Mutating a nanobody against a ribbon-helix-helix protein

The target is a ribbon-helix-helix domain-containing protein from Alphaproteobacteria.

Target sequence: MGVAELIKRSVTLRGHRTSVALEAAFWAALDEWAVRRGVPVAQLILDADLKRGSQGLASTLRVELLAAARRGELSPHKP

Starting nanobody, numbered sequentially along its chain: QVQLVESGGGSVQAGGSLRLSCAASGKLPSDTMMGWFRQAPGKEREGVAALFVSSGVAYYADSVKGRFTVSLDNAKNTVYLQMNSLKPEDTALYYCAAGEDYRGFGGRADGYAYWGQGTQVTVSA

Co-folded model of the target and the binder:
Amino acid sequence: MGVAELIKRSVTLRGHRTSVALEAAFWAALDEWAVRRGVPVAQLILDADLKRGSQGLASTLRVELLAAARRGELSPHKP
Amino acid sequence: QVQLVESGGGSVQAGGSLRLSCAASGKLPSDTMMGWFRQAPGKEREGVAALFVSSGVAYYADSVKGRFTVSLDNAKNTVYLQMNSLKPEDTALYYCAAGEDYRGFGGRADGYAYWGQGTQVTVSA
């Protein structure tokens, strides 16, 4: 599972410590999205947590990042 | 506790280059954001560039895009700021900062808990 290995980051969301596991490509996308929107990564994670309902947080983040990419909200990589 | 020591400041003519270094005490955790800030006399401190250690994603202020490059040498626990095509407006005291990556998007000082003492950069017209 080399290309799909999960990387964990600990985050504090409004006083609660939690852990999020995403693949390296999704962490890079999330960090880039935070830079482009001018908001902390924690805010993007909190937004996903609030909207996920019964869905997993990591799954919700991946879906949100895919949608952001399709809207052109992430930087194109070098060819 | 993380200690940060900047070096590489100095005086150059406009159009010149400098490379700043920021050595961190101990190993940088993968969930670290490293940032470069500057403050000119009489002005507010501003974010210049930053790097998410885990992903390698960088932030640059509009005023430095295309001229400055932030990078990390994990083996040396050292963050660099390569400054090319320097202008007199780049004259400032430059600070290295470190914080938790989830708190930041690069450019805001309130996401950084640890700060160096600064290194002076002076660019003559």
């Amino acid at each position: 599972m080399g290309v799909a290995e999960l990387i964990k980051r600990s985050v504090t969301l409004r006083g609660h410590r939690t852990s999020v596991a995403l693949e390296a490509a999704f962490w890079a996308a999330l960090d880039e999205w935070a830079v482009r929107r001018g908001v902390p990564v924690a805010q993007l994670i909190l937004d996903a947590d609030l909207k996920r309902g019964s869905q997993g947080l990591a799954s919700t983040l991946r879906v949100e990042l895919l949608a952001a990419a399709r809207r052109g909200e992430l930087s194109p990589h070098k060819p | 506790q993380v200690q940060l020591v900047e070096s590489g400041g100095g005086s150059v003519q406009a159009g010149g280059s400098l490379r700043l270094s920021c050595a961190a005490s101990g190993k940088l955790p993968s969930d670290t954001m490293m940032g470069w800030f500057r403050q000119a006399p009489g002005k507010e401190r501003e974010g210049v560039a930053a790097l998410f250690v885990s992903s390698g994603v960088a932030y640059y202020a509009d005023s430095v895009k295309g001229r400055f490059t932030v990078s990390l040498d994990n083996a040396k626990n050292t963050v660099y700021l390569q400054m090319n095509s320097l202008k007199p407006e780049d004259t400032a005291l430059y600070y290295c900062a470190a914080g938790e990556d989830y708190r930041g998007f690069g450019g805001r000082a309130d996401g950084y808990a640890y700060w160096g003492q600064g290194t002076q950069v002076t660019v003559s017209a």

All structures and outcomes here are computed predictions, and none has been confirmed by experiment.

Step 1. Problem: With the starting nanobody as the template, what do the mutations F52H, D101W and F105L do? Solution: Predicted affinity is far lower, and no reliable pose emerges. In the template, F52 rests against target D31 and V41, D101 forms a salt bridge with target R9, and F105 covers target A34, G38, V39 and P40. Disturbing any of these could be responsible.

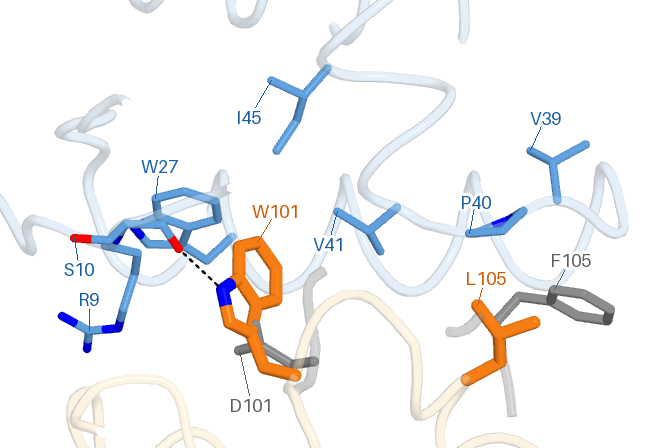
Binder F105L and D101W are shown near target R9, V39 and P40, with old side chains gray, new ones orange and target residues blue. Throughout, dashed lines are the polar contacts of just the one model drawn; the text follows the consensus of the predictions, so the two can differ.

Step 2. Problem: How do A58T in CDR2 and R103N in CDR3 fare? Solution: Computed binding goes down sharply. Old and new side chains alike only graze target V35 and P40, respectively. Binder S54 gains a hydrogen bond to target R9, while binder Y102 loses its backbone bond to target V41. These small shifts hardly explain the drop.

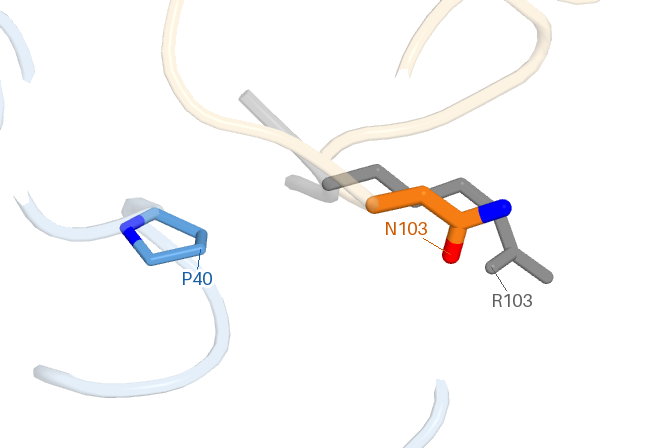
Binder R103N is shown beside target P40.

Step 3. Problem: What if R103N comes with D31N in CDR1? Solution: The pair underperforms in silico. Binder N31 brushes target S10, where aspartate had no steady contact, and binder N103 skims target P40 and A42. The hydrogen bond exchange of step 2 recurs, suggesting that it follows from R103N.

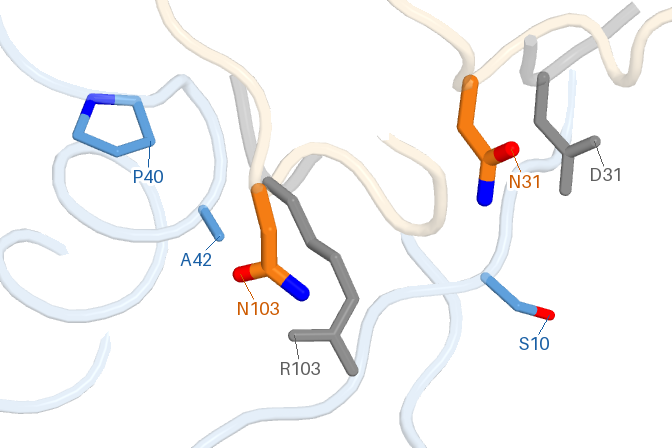
Binder R103N and D31N appear with target S10, P40 and A42.

Step 4. Problem: What follows from F52N and F105Y? Solution: They are predicted to be strongly deleterious, and the nanobody cannot be placed with confidence. Both add polarity where phenylalanines meet greasy target residues, including V39, P40 and V41, which may weaken packing.

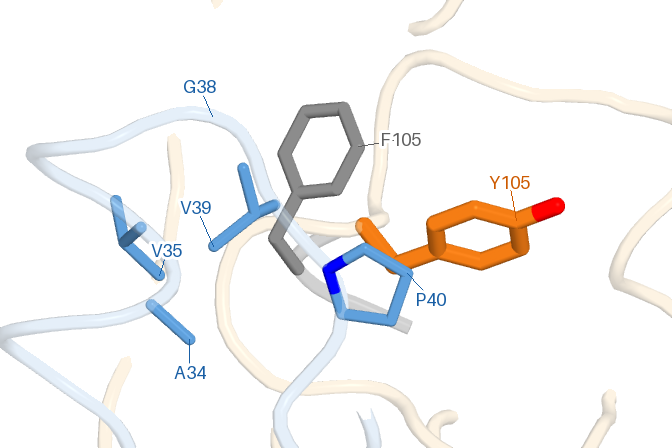
Binder F105Y is overlaid on the template's pose near target A34, G38, V39 and P40.

Step 5. Problem: How does CDR2 respond to S55V and Y59D? Solution: Predicted affinity is much lower, with no dependable pose. Valine lacks the hydroxyl that binder S55 offers target D31, and aspartate puts a charge where binder Y59 leans on target V35. Either could be costly.

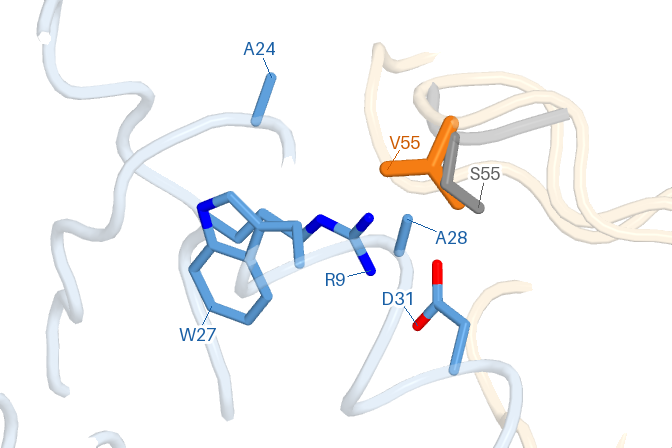
Binder S55V is overlaid on the template's pose near target A28 and D31.

Step 6. Problem: What about F52K, E100L and D101N? Solution: The trio underperforms badly in silico, leaving the pose uncertain. Lysine brings a charge toward hydrophobic target V41, and the other mutations remove the acids that pair with target R17 and R9. Their effects cannot be separated.

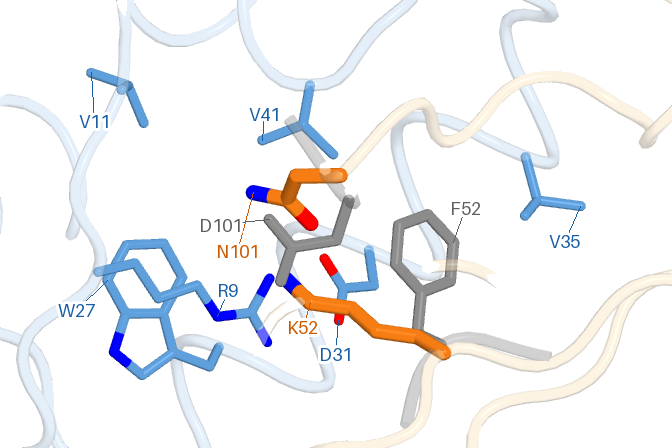
Binder D101N and F52K are laid onto the template's pose near target R9, D31 and V41.

Step 7. Problem: What is the effect of F52Y, R103F and R108E? Solution: They are expected to hurt greatly, and yield no trustworthy pose. Binder R103 and R108 have little or no target contact, so the added hydroxyl near target V41 is a suspect, although the shift toward negative charge could also matter.

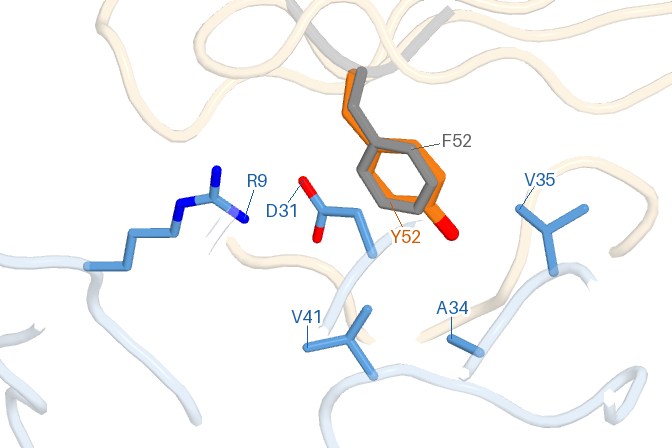
Binder F52Y is shown with target D31, V35 and V41.

Step 8. Problem: What happens when R103N is paired with G106I? Solution: Predicted affinity is higher, and this variant becomes the template. Binder I106 lightly touches target V35, which glycine did not, and binder N103 grazes target T12, P40 and A42. Target R9 gains packing from binder D31 and a hydrogen bond from binder S54, while binder Y102 stops packing against target A42. Since R103N also occurs in two losing variants, the hydrophobic isoleucine plausibly makes the difference, though it is not tested alone.

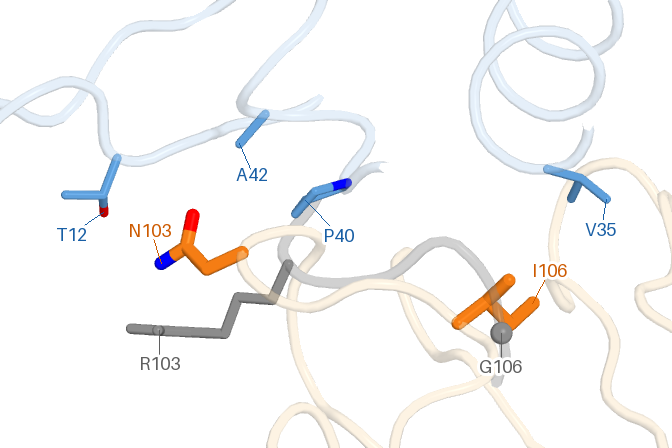
Binder R103N and G106I appear with target T12, V35, P40 and A42.

Step 9. Problem: How do Y59P, N103E and F105D compare with this template? Solution: Computed binding goes far down, and no reliable pose remains. The binder gives up the rings covering target V35 and the G38–P40 loop. Two acids beside that nonpolar loop are probably a poor match.

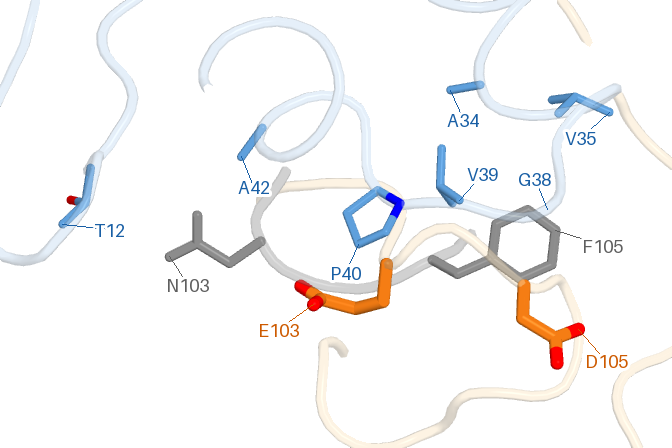
Binder F105D and N103E are laid onto the template's pose near target T12, V39 and P40.

Step 10. Problem: What do Y102L and F105I do in CDR3? Solution: The pair outperforms in silico and joins the template. Binder L102 loses tyrosine's hydrogen bond to target R9, but packs against target R9, V11 and V41 and makes backbone bonds to both V41 and A42. Binder I105 still covers target G38, V39 and P40. Target R9 exchanges its contacts with binder D31 and S54 for a salt bridge to binder D101. Smaller aliphatic side chains seem to fit these nonpolar surfaces well.

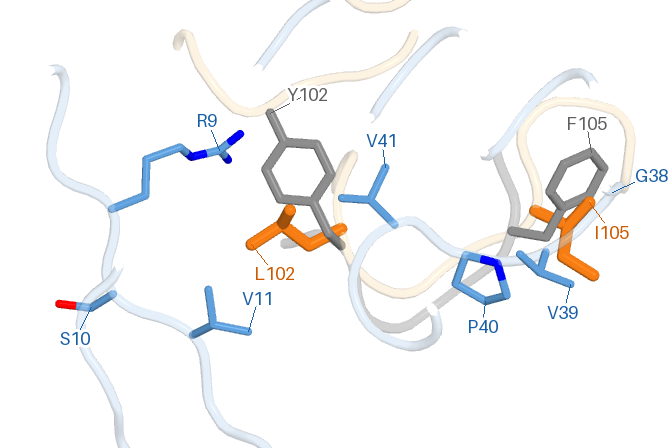
Binder Y102L and F105I are shown with target R9, V11 and G38 through V41.

Step 11. Problem: What comes of Y59E and N103D? Solution: They are predicted to be highly deleterious, with the pose unresolved. Binder Y59 normally covers target V35, and binder N103 borders target P40 and A42. None of these can offset a negative charge, a likely cause.

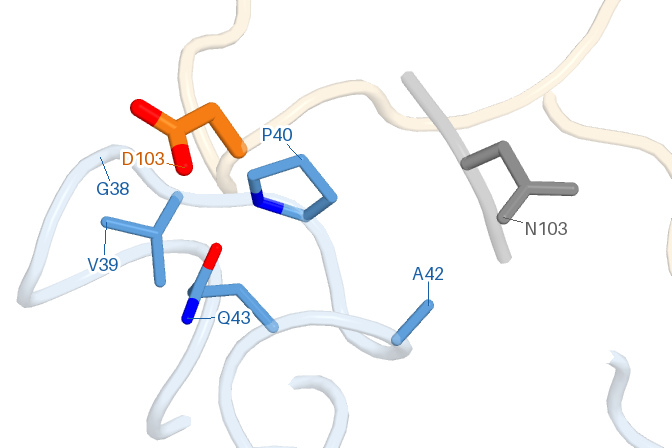
Binder N103D is overlaid on the template's pose near target P40 and A42.

Step 12. Problem: How do S55Y and D101W fare? Solution: Predicted affinity is far lower, without a credible pose. Large rings replace the serine bonded to target D31 and the aspartate paired with target R9, so crowding and lost polar contacts may both contribute.

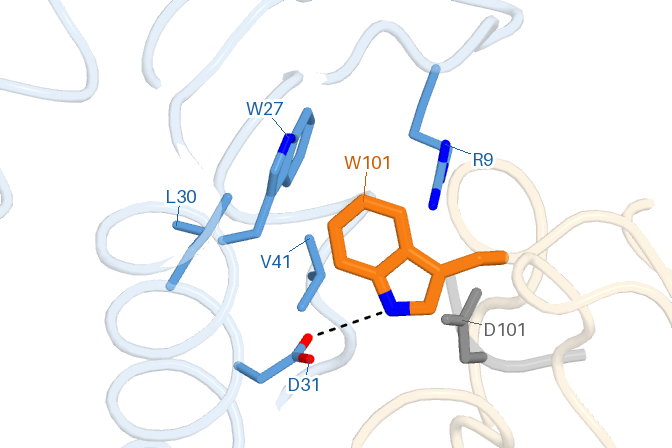
Binder D101W is shown with target R9, W27 and V41.

Step 13. Problem: What results from D31R, V57T and G104Q? Solution: Computed binding goes down steeply. Binder R31 presses closer to target R9, bringing like charges together, and binder T57 loses valine's contact with target A28. Binder Q104, like glycine, only skims target P40. Binder I106 settles onto target V35, but binder I105 slips off target G38 and V39. Repulsion and lost packing are both plausible causes.

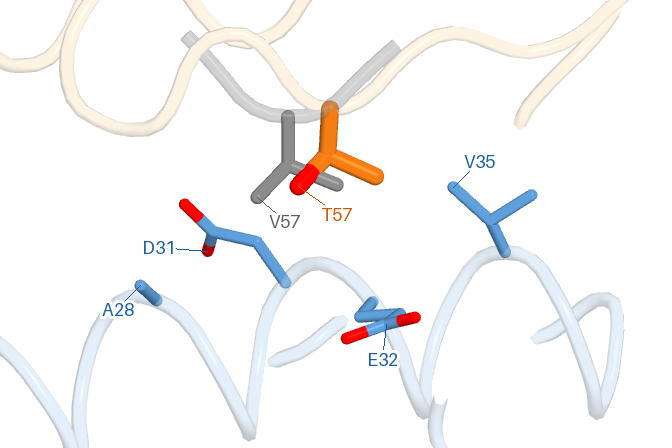
Binder V57T appears with target A28, D31 and E32.

Step 14. Problem: What about P29S, D31N and G104N? Solution: The set is predicted to be beneficial and enters the template. Where aspartate only grazed target R9, binder N31 packs against it and hydrogen-bonds to the target S10 backbone. Binder position 29 still has no steady contact, and 104 still brushes target P40. Binder S30 gains hydrogen bonds to the target K8 backbone and R9, and binder S54 also bonds to R9. This network apparently outweighs losing binder D101's salt bridge and binder L102's packing against target V41, though no single mutation can be credited.

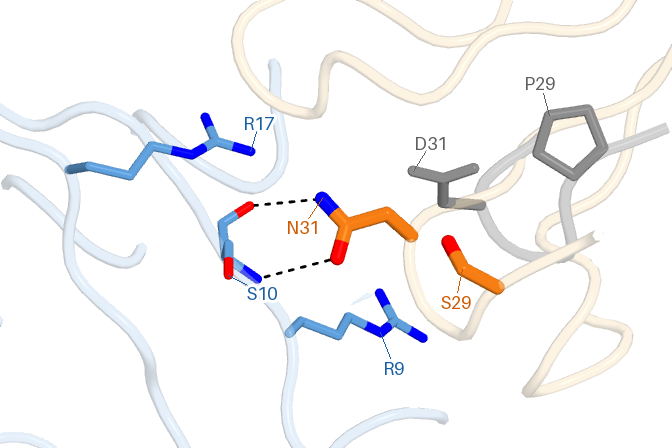
Binder D31N and P29S are shown with target R9, S10 and R17.

Step 15. Problem: How does the template take F52L and S55T? Solution: The variant underperforms heavily in silico and has no convincing pose. Leucine stays hydrophobic and threonine keeps a hydroxyl, so shape may matter against target A28, D31 and V41.

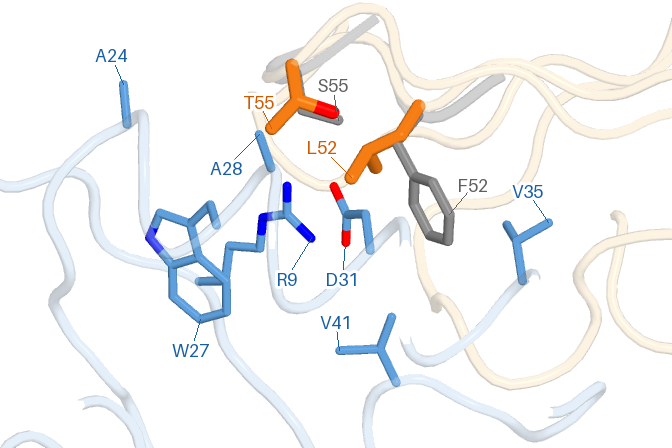
Binder F52L and S55T are laid onto the template's pose near target A28, D31 and V41.

Step 16. Problem: What do N31Q and L102I change? Solution: They are expected to hurt, so the template stays. Binder Q31 keeps asparagine's contacts, while binder I102 trades packing against target R9 for V41 and A42. Binder D101 regains its salt bridge, but binder S30 and S54 lose their hydrogen bonds to target K8 and R9, which may be the greater cost.

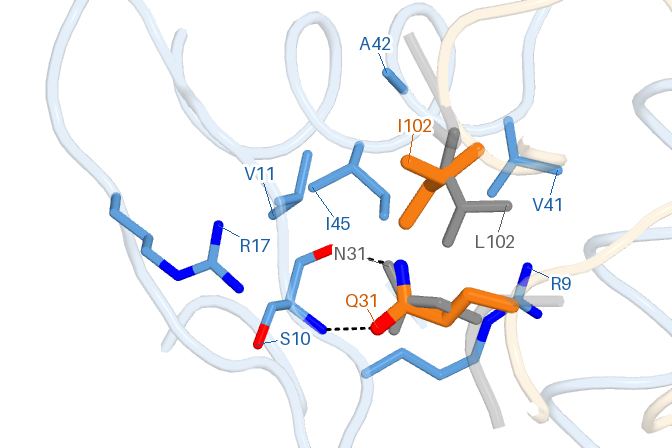
Binder L102I and N31Q appear with target R9, S10, V41 and A42.

The best design comes from step 14, carries P29S, D31N, Y102L, R103N, G104N, F105I and G106I, and has far higher predicted affinity than the start: QVQLVESGGGSVQAGGSLRLSCAASGKLSSNTMMGWFRQAPGKEREGVAALFVSSGVAYYADSVKGRFTVSLDNAKNTVYLQMNSLKPEDTALYYCAAGEDLNNIIGRADGYAYWGQGTQVTVSA

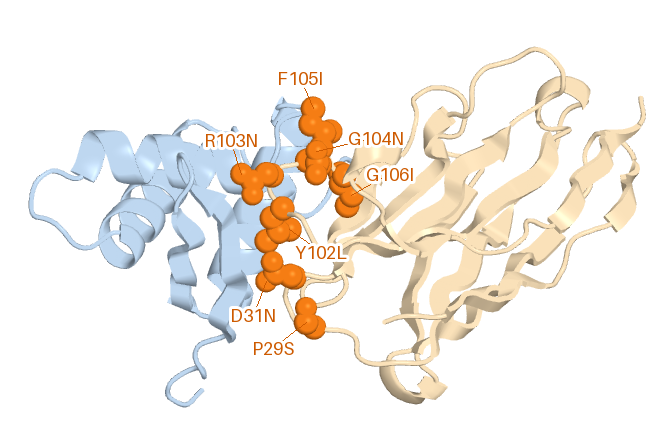
The final complex shows the target in pale blue and the binder in pale orange, with mutated side chains as orange spheres.

What does this target want from a binder? Along the target's K8–T12 strand, the predictions favor neutral hydrogen-bonding partners: binder S30, N31, S54 and N103. In CDR3 they favor aliphatic side chains, with L102 against target R9 and V11 and backbone-bonded to V41 and A42, I105 over the target's G38–P40 loop, and isoleucine at 106. Against the target's helices, they favor keeping the binder's aromatic F52 and Y59, small polar S55 and hydrophobic V57.

The predictions disfavor replacing binder F52, enlarging S55, or placing acids at 59, 103 or 105. Because every mutation comes in a group, these preferences for individual positions remain inferences.